The starting design was a 117-residue nanobody modelled against a helix-hairpin-helix motif protein from Burkholderiales. These are in silico results: every structure and outcome below was predicted, and none was measured.

Target sequence: MKTALLRAMLAGGLLALAATAHAATEVNTATQSELESIHGLGVTRVEQILAEREHNGPYTDAADLAWRIPGLGRKSVRQLQENGLSINGQTAAPSPGN

Starting nanobody: EVQLVESGGGLVQPGGSLRLSCAASGGDTSTNNVGWFRQAPGKEREFVAAILESPDDTAYADSVKGRFTISADNSKNTAYLQMNSLKPEDTAVYYCAKRRGLFHIDWGQGTLVTVSS

Structure prediction before any mutation:
């Protein structure tokens, strides 16, 4: 009799993947493709964010981002944060993941 | 291109107050998209406060909320930073900035604020 039990144990342990939280995308470290995945950020806005970050340095908070990027205000940036953007570590707390 | 002239810096004791002024002349002298930044010795320049695109939309760094107030007098093309309850860690050169578009920021020459007993 072959050891089919080992295969069943491996399959059972990984079903928690469907509970993966939306990882926050940190504006100060994110790549272009990571930022483009945020709902409400198009290619043009992402290019502006990255270029401004490179030219004038990291963003300190939502207000700093809103001032530095044309067309953003406090409400727009709040909506981006609700869609998964973090700014200088202001992120949704990660689920307790063991 | 707009010219920005800061004034009002100086030496003040902890707990004191100063009012900085940023007068605009030349190009776009409106007070929207005007901000204040500061740079302490040996540190990077940091955001302090701004009037955003809408005149009702103002923003502050957490370190100054409740102590500093940004305002404007459009008839004088001047933005103000009222700084109350000053602390030694507020010591820095304060810069006024006007943002005219992406990357296009006009800077003042800076005014030194020293908070020391």
């Amino acid at each position: 009799m072959k050891t089919a039990l080992l295969r069943a144990m491996l399959a059972g342990g990984l079903l928690a993947l469907a509970a993966t939280a939306h990882a926050a995308t940190e504006v100060n470290t994110a790549t272009q493709s990571e930022l483009e995945s945020i709902h409400g950020l198009g290619v043009t806005r992402v290019e502006q964010i990255l270029a401004e970050r490179e030219h004038n340095g990291p963003y300190t908070d939502a207000a700093d981002l809103a001032w530095r990027i044309p067309g953003l205000g406090r409400k727009s940036v709040r909506q981006l944060q609700e869609n998964g953007l973090s700014i200088n570590g202001q992120t949704a707390a990660p689920s307790p993941g063991n | 291109e707009v010219q920005l002239v800061e004034s009002g810096g100086g030496l003040v004791q902890p707990g004191g107050s100063l009012r900085l002024s940023c007068a605009a002349s030349g190009g776009d002298t409106s007070t929207n998209n005007v901000g204040w930044f500061r740079q302490a010795p040996g540190k990077e320049r940091e955001f302090v406060a701004a009037i955003l695109e809408s005149p009702d939309d103002t923003a502050y760094a957490d370190s100054v909320k409740g102590r500093f107030t940004i305002s404007a007098d459009n008839s004088k093309n001047t933005a103000y930073l009222q700084m109350n309850s000053l602390k030694p860690e507020d010591t820095a050169v304060y810069y006024c900035a006007k943002r005219r578009g992406l990357f296009h920021i006009d800077w003042g020459q800076g005014t030194l604020v020293t908070v020391s007993s």

Residues are numbered sequentially along each chain, without an antibody numbering scheme. The nanobody sat against a largely helical patch of the target, using framework residues as well as CDR2 and CDR3. Its Phe37, Phe47, Ala50, Leu52, Ala97, Arg99 and Ile105 gathered around the target's Trp67. On one side, Asp57 of CDR2 paired with target Arg74. On the other, Leu102 and Phe103 of CDR3 lay along the target helix that carries Glu52.

Each mutant was made from the template, meaning the best design so far, and compared with it. The starting design was the first template.

## Mutant 1: R99S

R99S in CDR3 gave a poorer predicted binder. Arg99 had hydrogen-bonded to the backbone of target Trp67 and packed against Trp67, Arg68 and Pro70. The mutant could not be placed with confidence, so its contacts are unknown, but serine is probably too short to do both jobs. The template was unchanged.

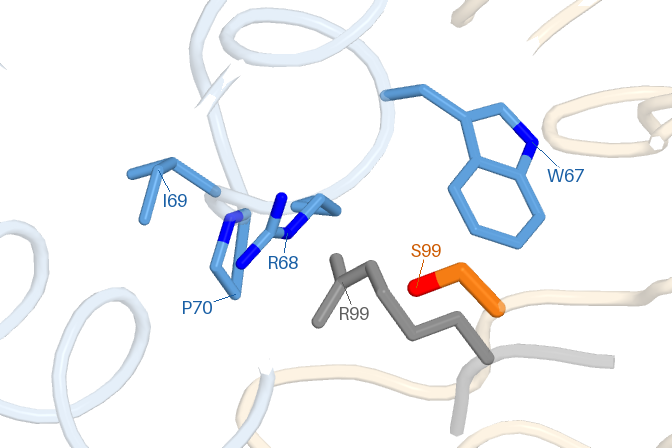
R99S beside target Trp67, Arg68 and Pro70, with the old side chain in gray, the new one in orange and the target's residues in blue. The close-ups each come from a single predicted structure, whose polar contacts are dashed; only those that persist from model to model count as bonds in the text.

## Mutant 2: I105L

With I105L in CDR3, the modelled interface stayed about the same. Leucine packed against target Trp67 as isoleucine had, although the binder's Ala97 lost its contact with that ring. The two side chains are equal in size and similarly hydrophobic, which may be why the exchange was tolerated. Ile105 was retained.

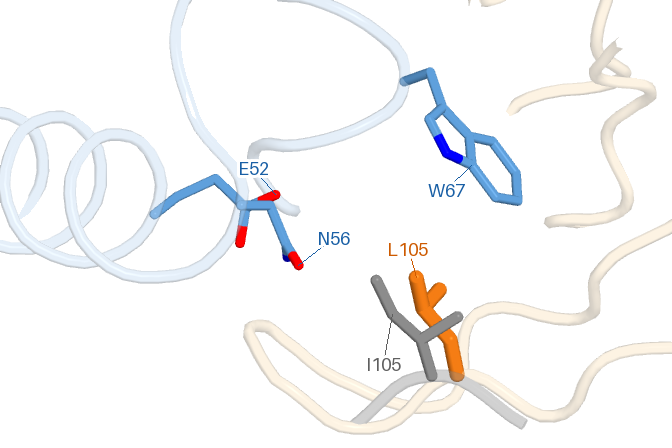
I105L with target Glu52, Asn56 and Trp67.

## Mutant 3: T58S

T58S in CDR2 made no real difference to predicted binding. Threonine and serine both only grazed target Arg74, so the methyl group that distinguishes them seemed to contribute little. The substitution was not carried forward.

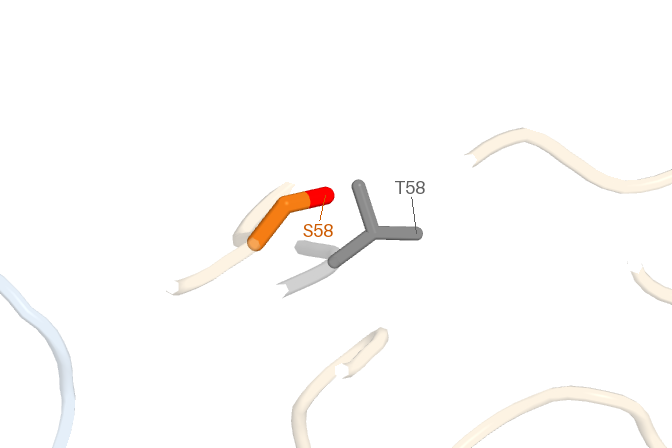
T58S, with no target residue close enough to be drawn.

## Mutant 4: D57Q

The CDR2 mutant D57Q was about as likely to bind as the template, by the model. Asp57 had formed a salt bridge with target Arg74 and a hydrogen bond to its backbone. Neutral glutamine cannot form a salt bridge, which suggests that the charge was not essential here. That reading is tentative, since the mutant had no reliable pose. Asp57 stayed.

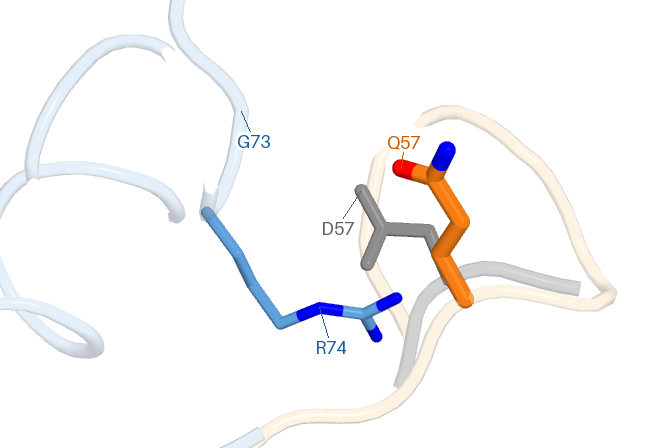
D57Q near target Gly73 and Arg74.

## Mutant 5: L52F

L52F in CDR2 improved the modelled interface greatly. Leu52 had packed against target Ala66 and Trp67, and phenylalanine kept both contacts while also reaching Arg74. A broad aromatic ring can lie against a tryptophan and an arginine alike, and it probably filled this space more completely.

The surrounding contacts shifted too. The binder's Phe47 gained packing and a backbone hydrogen bond with target Thr60, and the backbone of its Ile51 bonded to target Trp67. In exchange, Asp57 lost its hydrogen bond to the target's Arg74 backbone, and Ala59 and Ala97 came away from target Ala63 and Trp67, respectively. This mutant became the template.

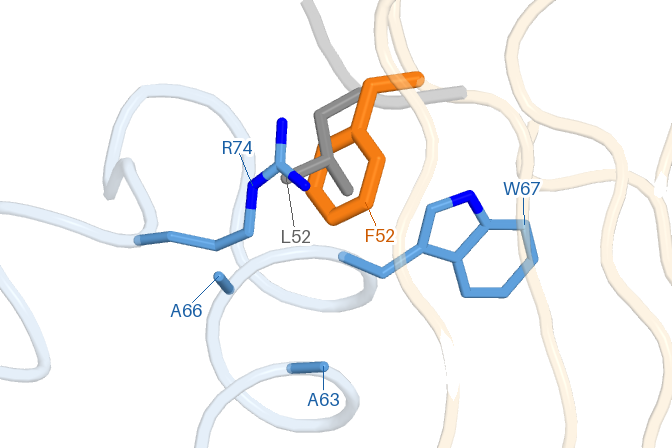
L52F among target Ala63, Ala66, Trp67 and Arg74.

## Mutant 6: I51P

I51P, next door in CDR2, produced a much poorer predicted binder. The backbone hydrogen bond from Ile51 to target Trp67 was gone, and proline made only glancing contact. The binder also lost the packing of Phe47 on target Thr60 and a backbone bond from Thr58 to target Arg74. New contacts from Phe52 to target Ala63 and from Ile105 to target Trp67 did not compensate. Proline restricts the backbone and has no amide hydrogen, so it may have distorted this strand. It was discarded.

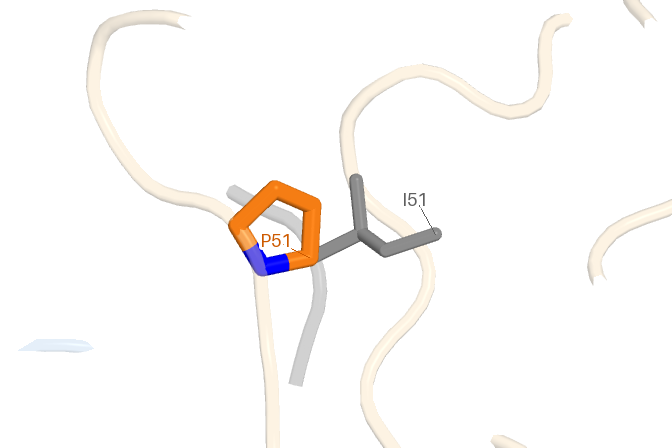
I51P, with no target residue near enough to appear.

## Mutant 7: N33D

By the model, N33D in CDR1 made the nanobody less likely to bind. Asn33 had only brushed target Trp67, whereas aspartate hydrogen-bonded to it, so the contacts alone do not explain the result. One possibility is that holding a charge beside a large hydrophobic ring cost more than the bond returned. The template kept Asn33.

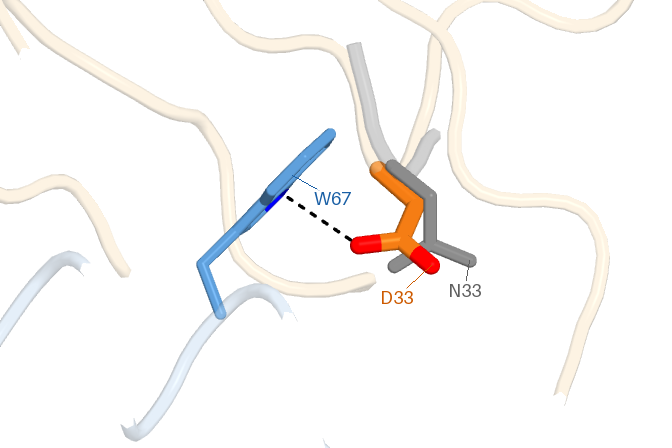
N33D beside target Trp67.

## Mutant 8: F103G

The modelled interface improved with F103G in CDR3. Phe103 had packed against target Ala51, Glu52 and His55 and made a backbone hydrogen bond to Glu52, while glycine only skimmed Glu52 and Pro70. Three other binder residues gained packing, however: Phe37 on target Arg68, Ala97 on Trp67 and Trp107 on Asn56. Removing the ring, or freeing the loop's backbone, may have let the body of the nanobody settle closer. The mutant, now L52F+F103G, became the template.

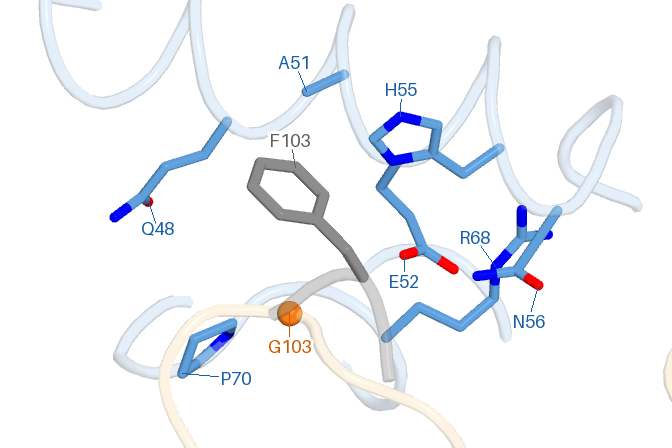
F103G with nearby target residues including Ala51, Glu52, His55 and Pro70.

## Mutant 9: G101A

G101A, also in CDR3, yielded a better predicted binder. Glycine and alanine each made only marginal contact with target Pro70, so no new interaction accounted for the gain. Alanine allows fewer backbone conformations and may have steadied the loop. The substitution was carried forward, making the template L52F+G101A+F103G.

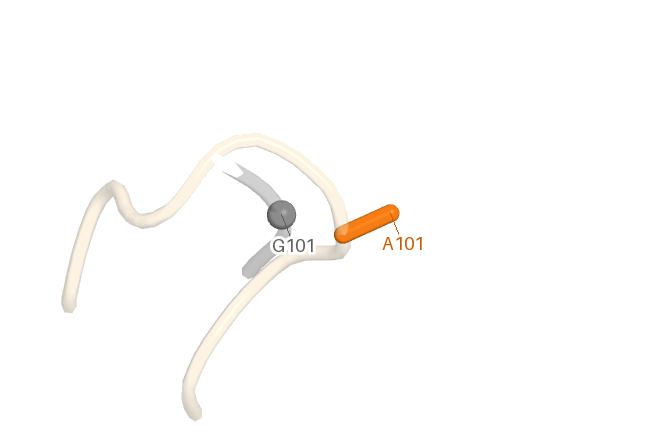
G101A, with no target residue within drawing distance.

## Mutant 10: G103F

When G103F restored the original CDR3 residue, the modelled interface deteriorated. Glycine had lightly touched target Glu52, Arg68 and Pro70. Phenylalanine packed on target Ala51 and Glu52, and the neighbouring Leu102 engaged target Gln48 and Pro70, but framework Phe37 lost its hold on target Arg68. As in mutant 8, packing at the loop tip appeared to compete with more useful contact near the centre. Gly103 remained.

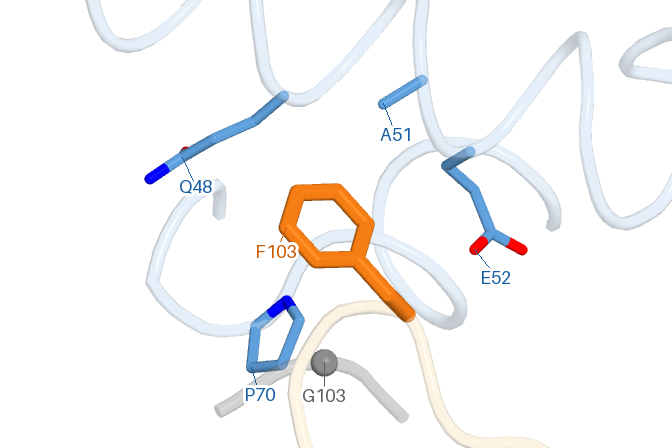
G103F with target Gln48, Ala51, Glu52 and Pro70.

## Mutant 11: I105V

I105V left the nanobody far less likely to bind, by the model. In this template, Ile105 of CDR3 packed against target Arg68. Valine, one carbon smaller, lost that contact and only grazed target Glu52 and Trp67, while the binder's Arg99 slipped off target Pro70. Since leucine had been tolerated in the starting design, reach probably mattered more here than the exact branching. Isoleucine was kept.

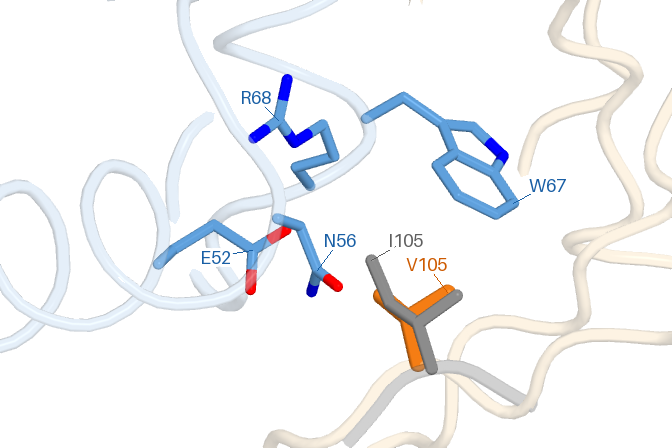
I105V amid target Glu52, Asn56, Trp67 and Arg68.

## Mutant 12: R99K

The conservative CDR3 substitution R99K gave a poorer predicted binder. Lysine preserved both the hydrogen bond to the backbone of target Trp67 and the packing on that residue, but it lost Arg68 and Pro70. Positive charge alone was apparently not enough, and arginine's longer side chain with its flat guanidinium group probably covered more of this surface. The template did not change.

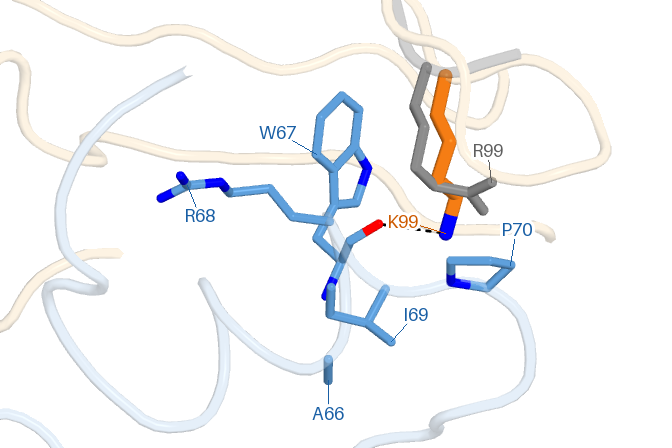
R99K with target residues Ala66 to Pro70.

## Mutant 13: A97N

A97N, at the base of CDR3, caused the modelled interface to deteriorate sharply. Alanine had packed against target Trp67, and asparagine did so too while adding a hydrogen bond. The binder's Arg99 gained a bond to the backbone of target Ala66 but lost its packing on Arg68. The backbone bonds from binder Phe47 to target Thr60 and from binder Ile51 to target Trp67 also disappeared. The larger, polar side chain probably crowded the tryptophan and shifted the fit. Ala97 was retained.

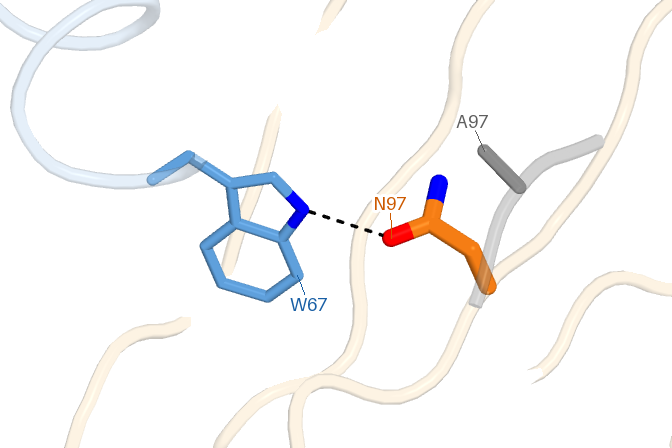
A97N against target Trp67.

## Mutant 14: F52I

With F52I in CDR2, the design became a much poorer predicted binder. Phe52 had spanned target Ala66, Trp67 and Arg74, whereas the mutant had no dependable pose from which to read contacts. Isoleucine is hydrophobic but smaller and not flat, and it presumably could not cover the same area. Phe52 stayed in the template.

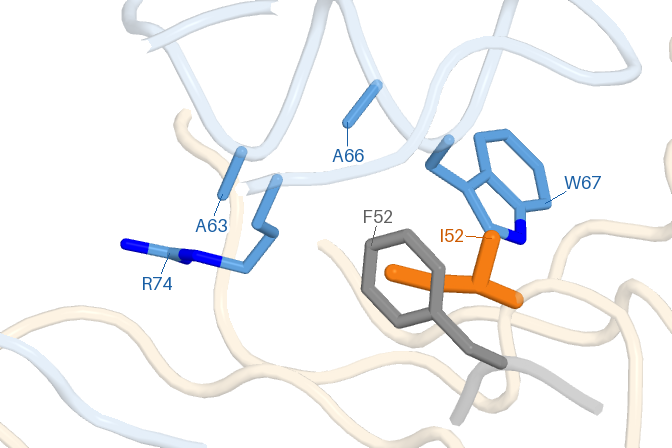
F52I near target Ala63, Ala66, Trp67 and Arg74.

## Mutant 15: F52L

Returning to the starting residue with F52L made binding far less likely, by the model. The ring that had packed on target Ala66, Trp67 and Arg74 was gone, and again no trustworthy pose emerged. Together with mutants 5 and 14, this suggested that the position needed the size or flatness of phenylalanine, even with the CDR3 substitutions present. The reversion was dropped.

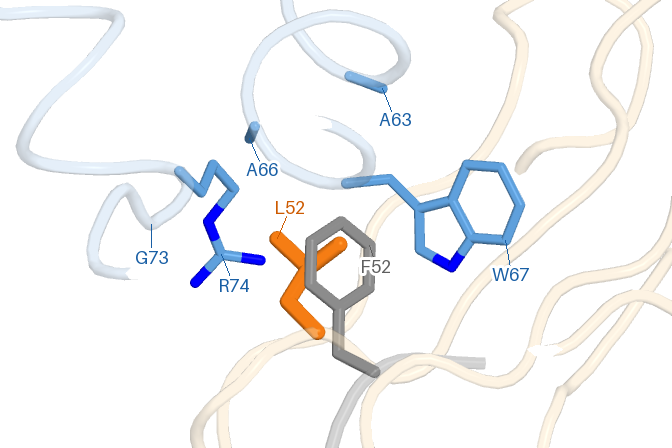
F52L near target Ala66, Trp67, Gly73 and Arg74.

## Mutant 16: I51T

The modelled interface held roughly steady with I51T in CDR2. Threonine kept the backbone hydrogen bond to target Trp67, and the binder's Ile105 picked up packing on the same residue. Set beside the proline mutant, this implied that position 51 contributed mainly through its backbone, which another beta-branched residue could support. The template kept Ile51.

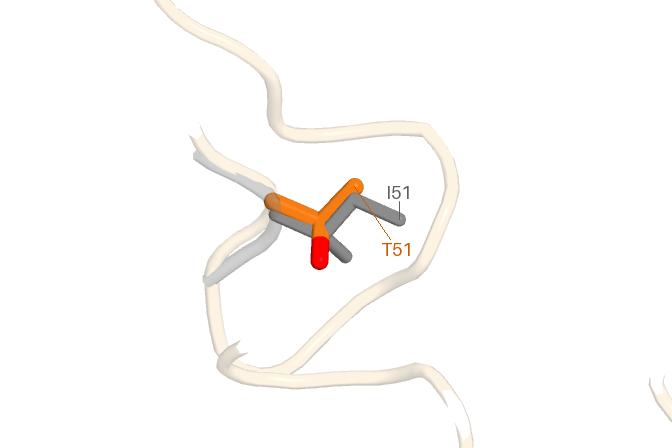
I51T, with no target residue close enough to be shown.

## Mutant 17: R99P

R99P in CDR3 lowered the likelihood of binding, by the model. Proline still packed against target Trp67, but it lost arginine's hydrogen bond to that residue's backbone and its contacts with Arg68 and Pro70. Like serine and lysine, it probably lacked the reach and shape to engage the whole stretch. Arg99 remained.

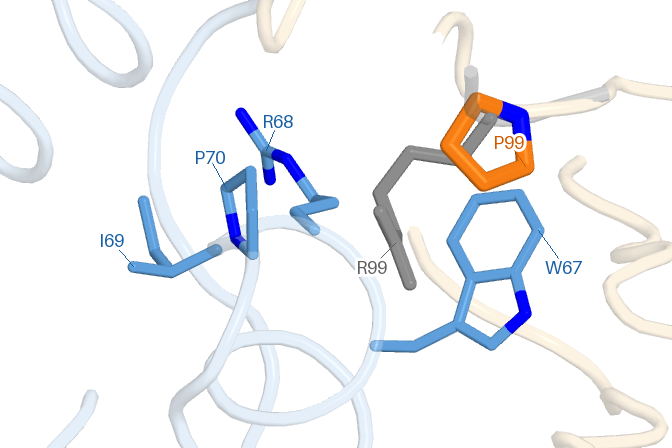
R99P beside target Trp67, Arg68, Ile69 and Pro70.

## Mutant 18: G35I

Predicted binding fell steeply with G35I in CDR1. Gly35 had sat just within touching distance of target Trp67. The mutant's placement was too uncertain to interpret, but a branched side chain here would plausibly intrude on the space the tryptophan occupied. Glycine was kept.

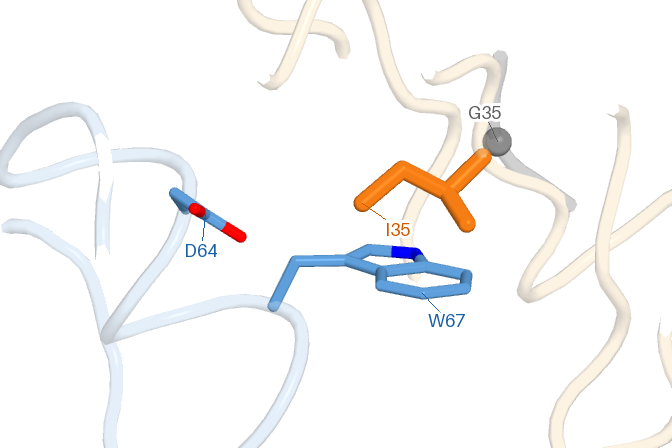
G35I laid onto the template's pose, with target Asp64 and Trp67.

## Mutant 19: N32D

N32D in CDR1 was neither a better nor a poorer predicted binder. Neither asparagine nor aspartate made consistent contact with the target, which may explain why the added charge was tolerated here, unlike at position 33. The substitution was not adopted.

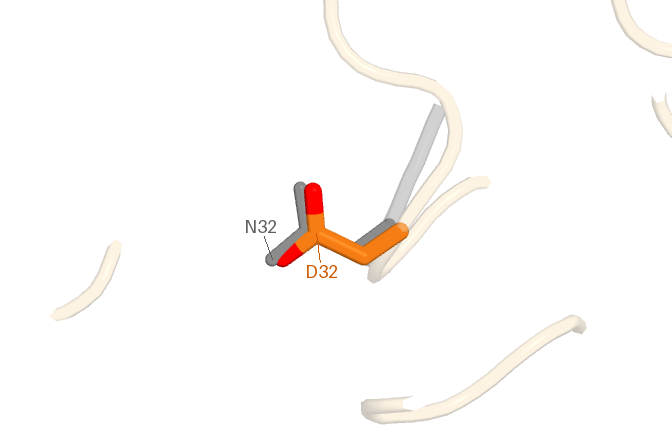
N32D, with no target residue near enough to be drawn.

## Final design and target preferences

The best design overall was L52F+G101A+F103G. It was a far better predicted binder than the starting nanobody, and its interface was modelled with confidence.

Final sequence: EVQLVESGGGLVQPGGSLRLSCAASGGDTSTNNVGWFRQAPGKEREFVAAIFESPDDTAYADSVKGRFTISADNSKNTAYLQMNSLKPEDTAVYYCAKRRALGHIDWGQGTLVTVSS

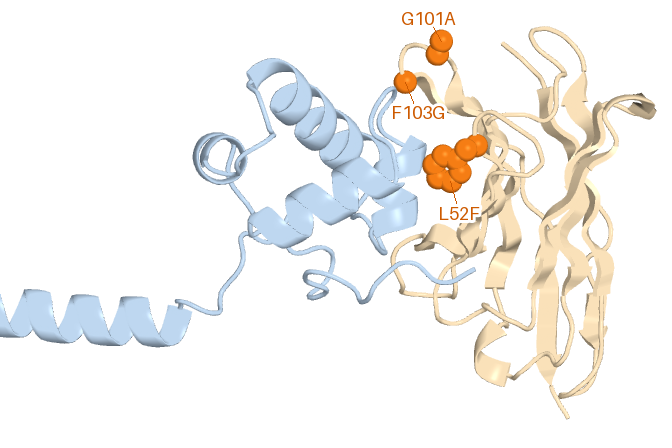
The whole final complex, with the target in pale blue, the binder in pale orange and the side chains that differ from the start as orange spheres.

The final interface centred on target Trp67, enclosed by the binder's Phe37, Ala50, Phe52, Ala97 and Arg99 and held by the backbone of Ile51. Binder residues 57 to 59 engaged target Arg74. The framework widened the footprint, with Glu44 on target Pro58, Glu46 on Thr60, Phe47 on Thr60, Ala63 and Asp64, and Trp107 on Asn56, although these framework positions were not varied.

The predictions favor a binder that surrounds target Trp67 closely while leaving room for its ring. That means phenylalanine at binder position 52 to span target Ala66, Trp67 and Arg74, arginine at 99 to cover Trp67, Arg68 and Pro70, and a hydrophobic side chain at 105 long enough to reach Arg68. They favor small residues beside the tryptophan, glycine at 35 and alanine at 97, and a CDR3 tip with alanine at 101 and glycine at 103. They disfavor proline at 51, leucine or isoleucine at 52, valine at 105 and phenylalanine at 103. Aspartate at 33 and asparagine at 97 are also best avoided, since each added a hydrogen bond to target Trp67 yet lowered predicted binding.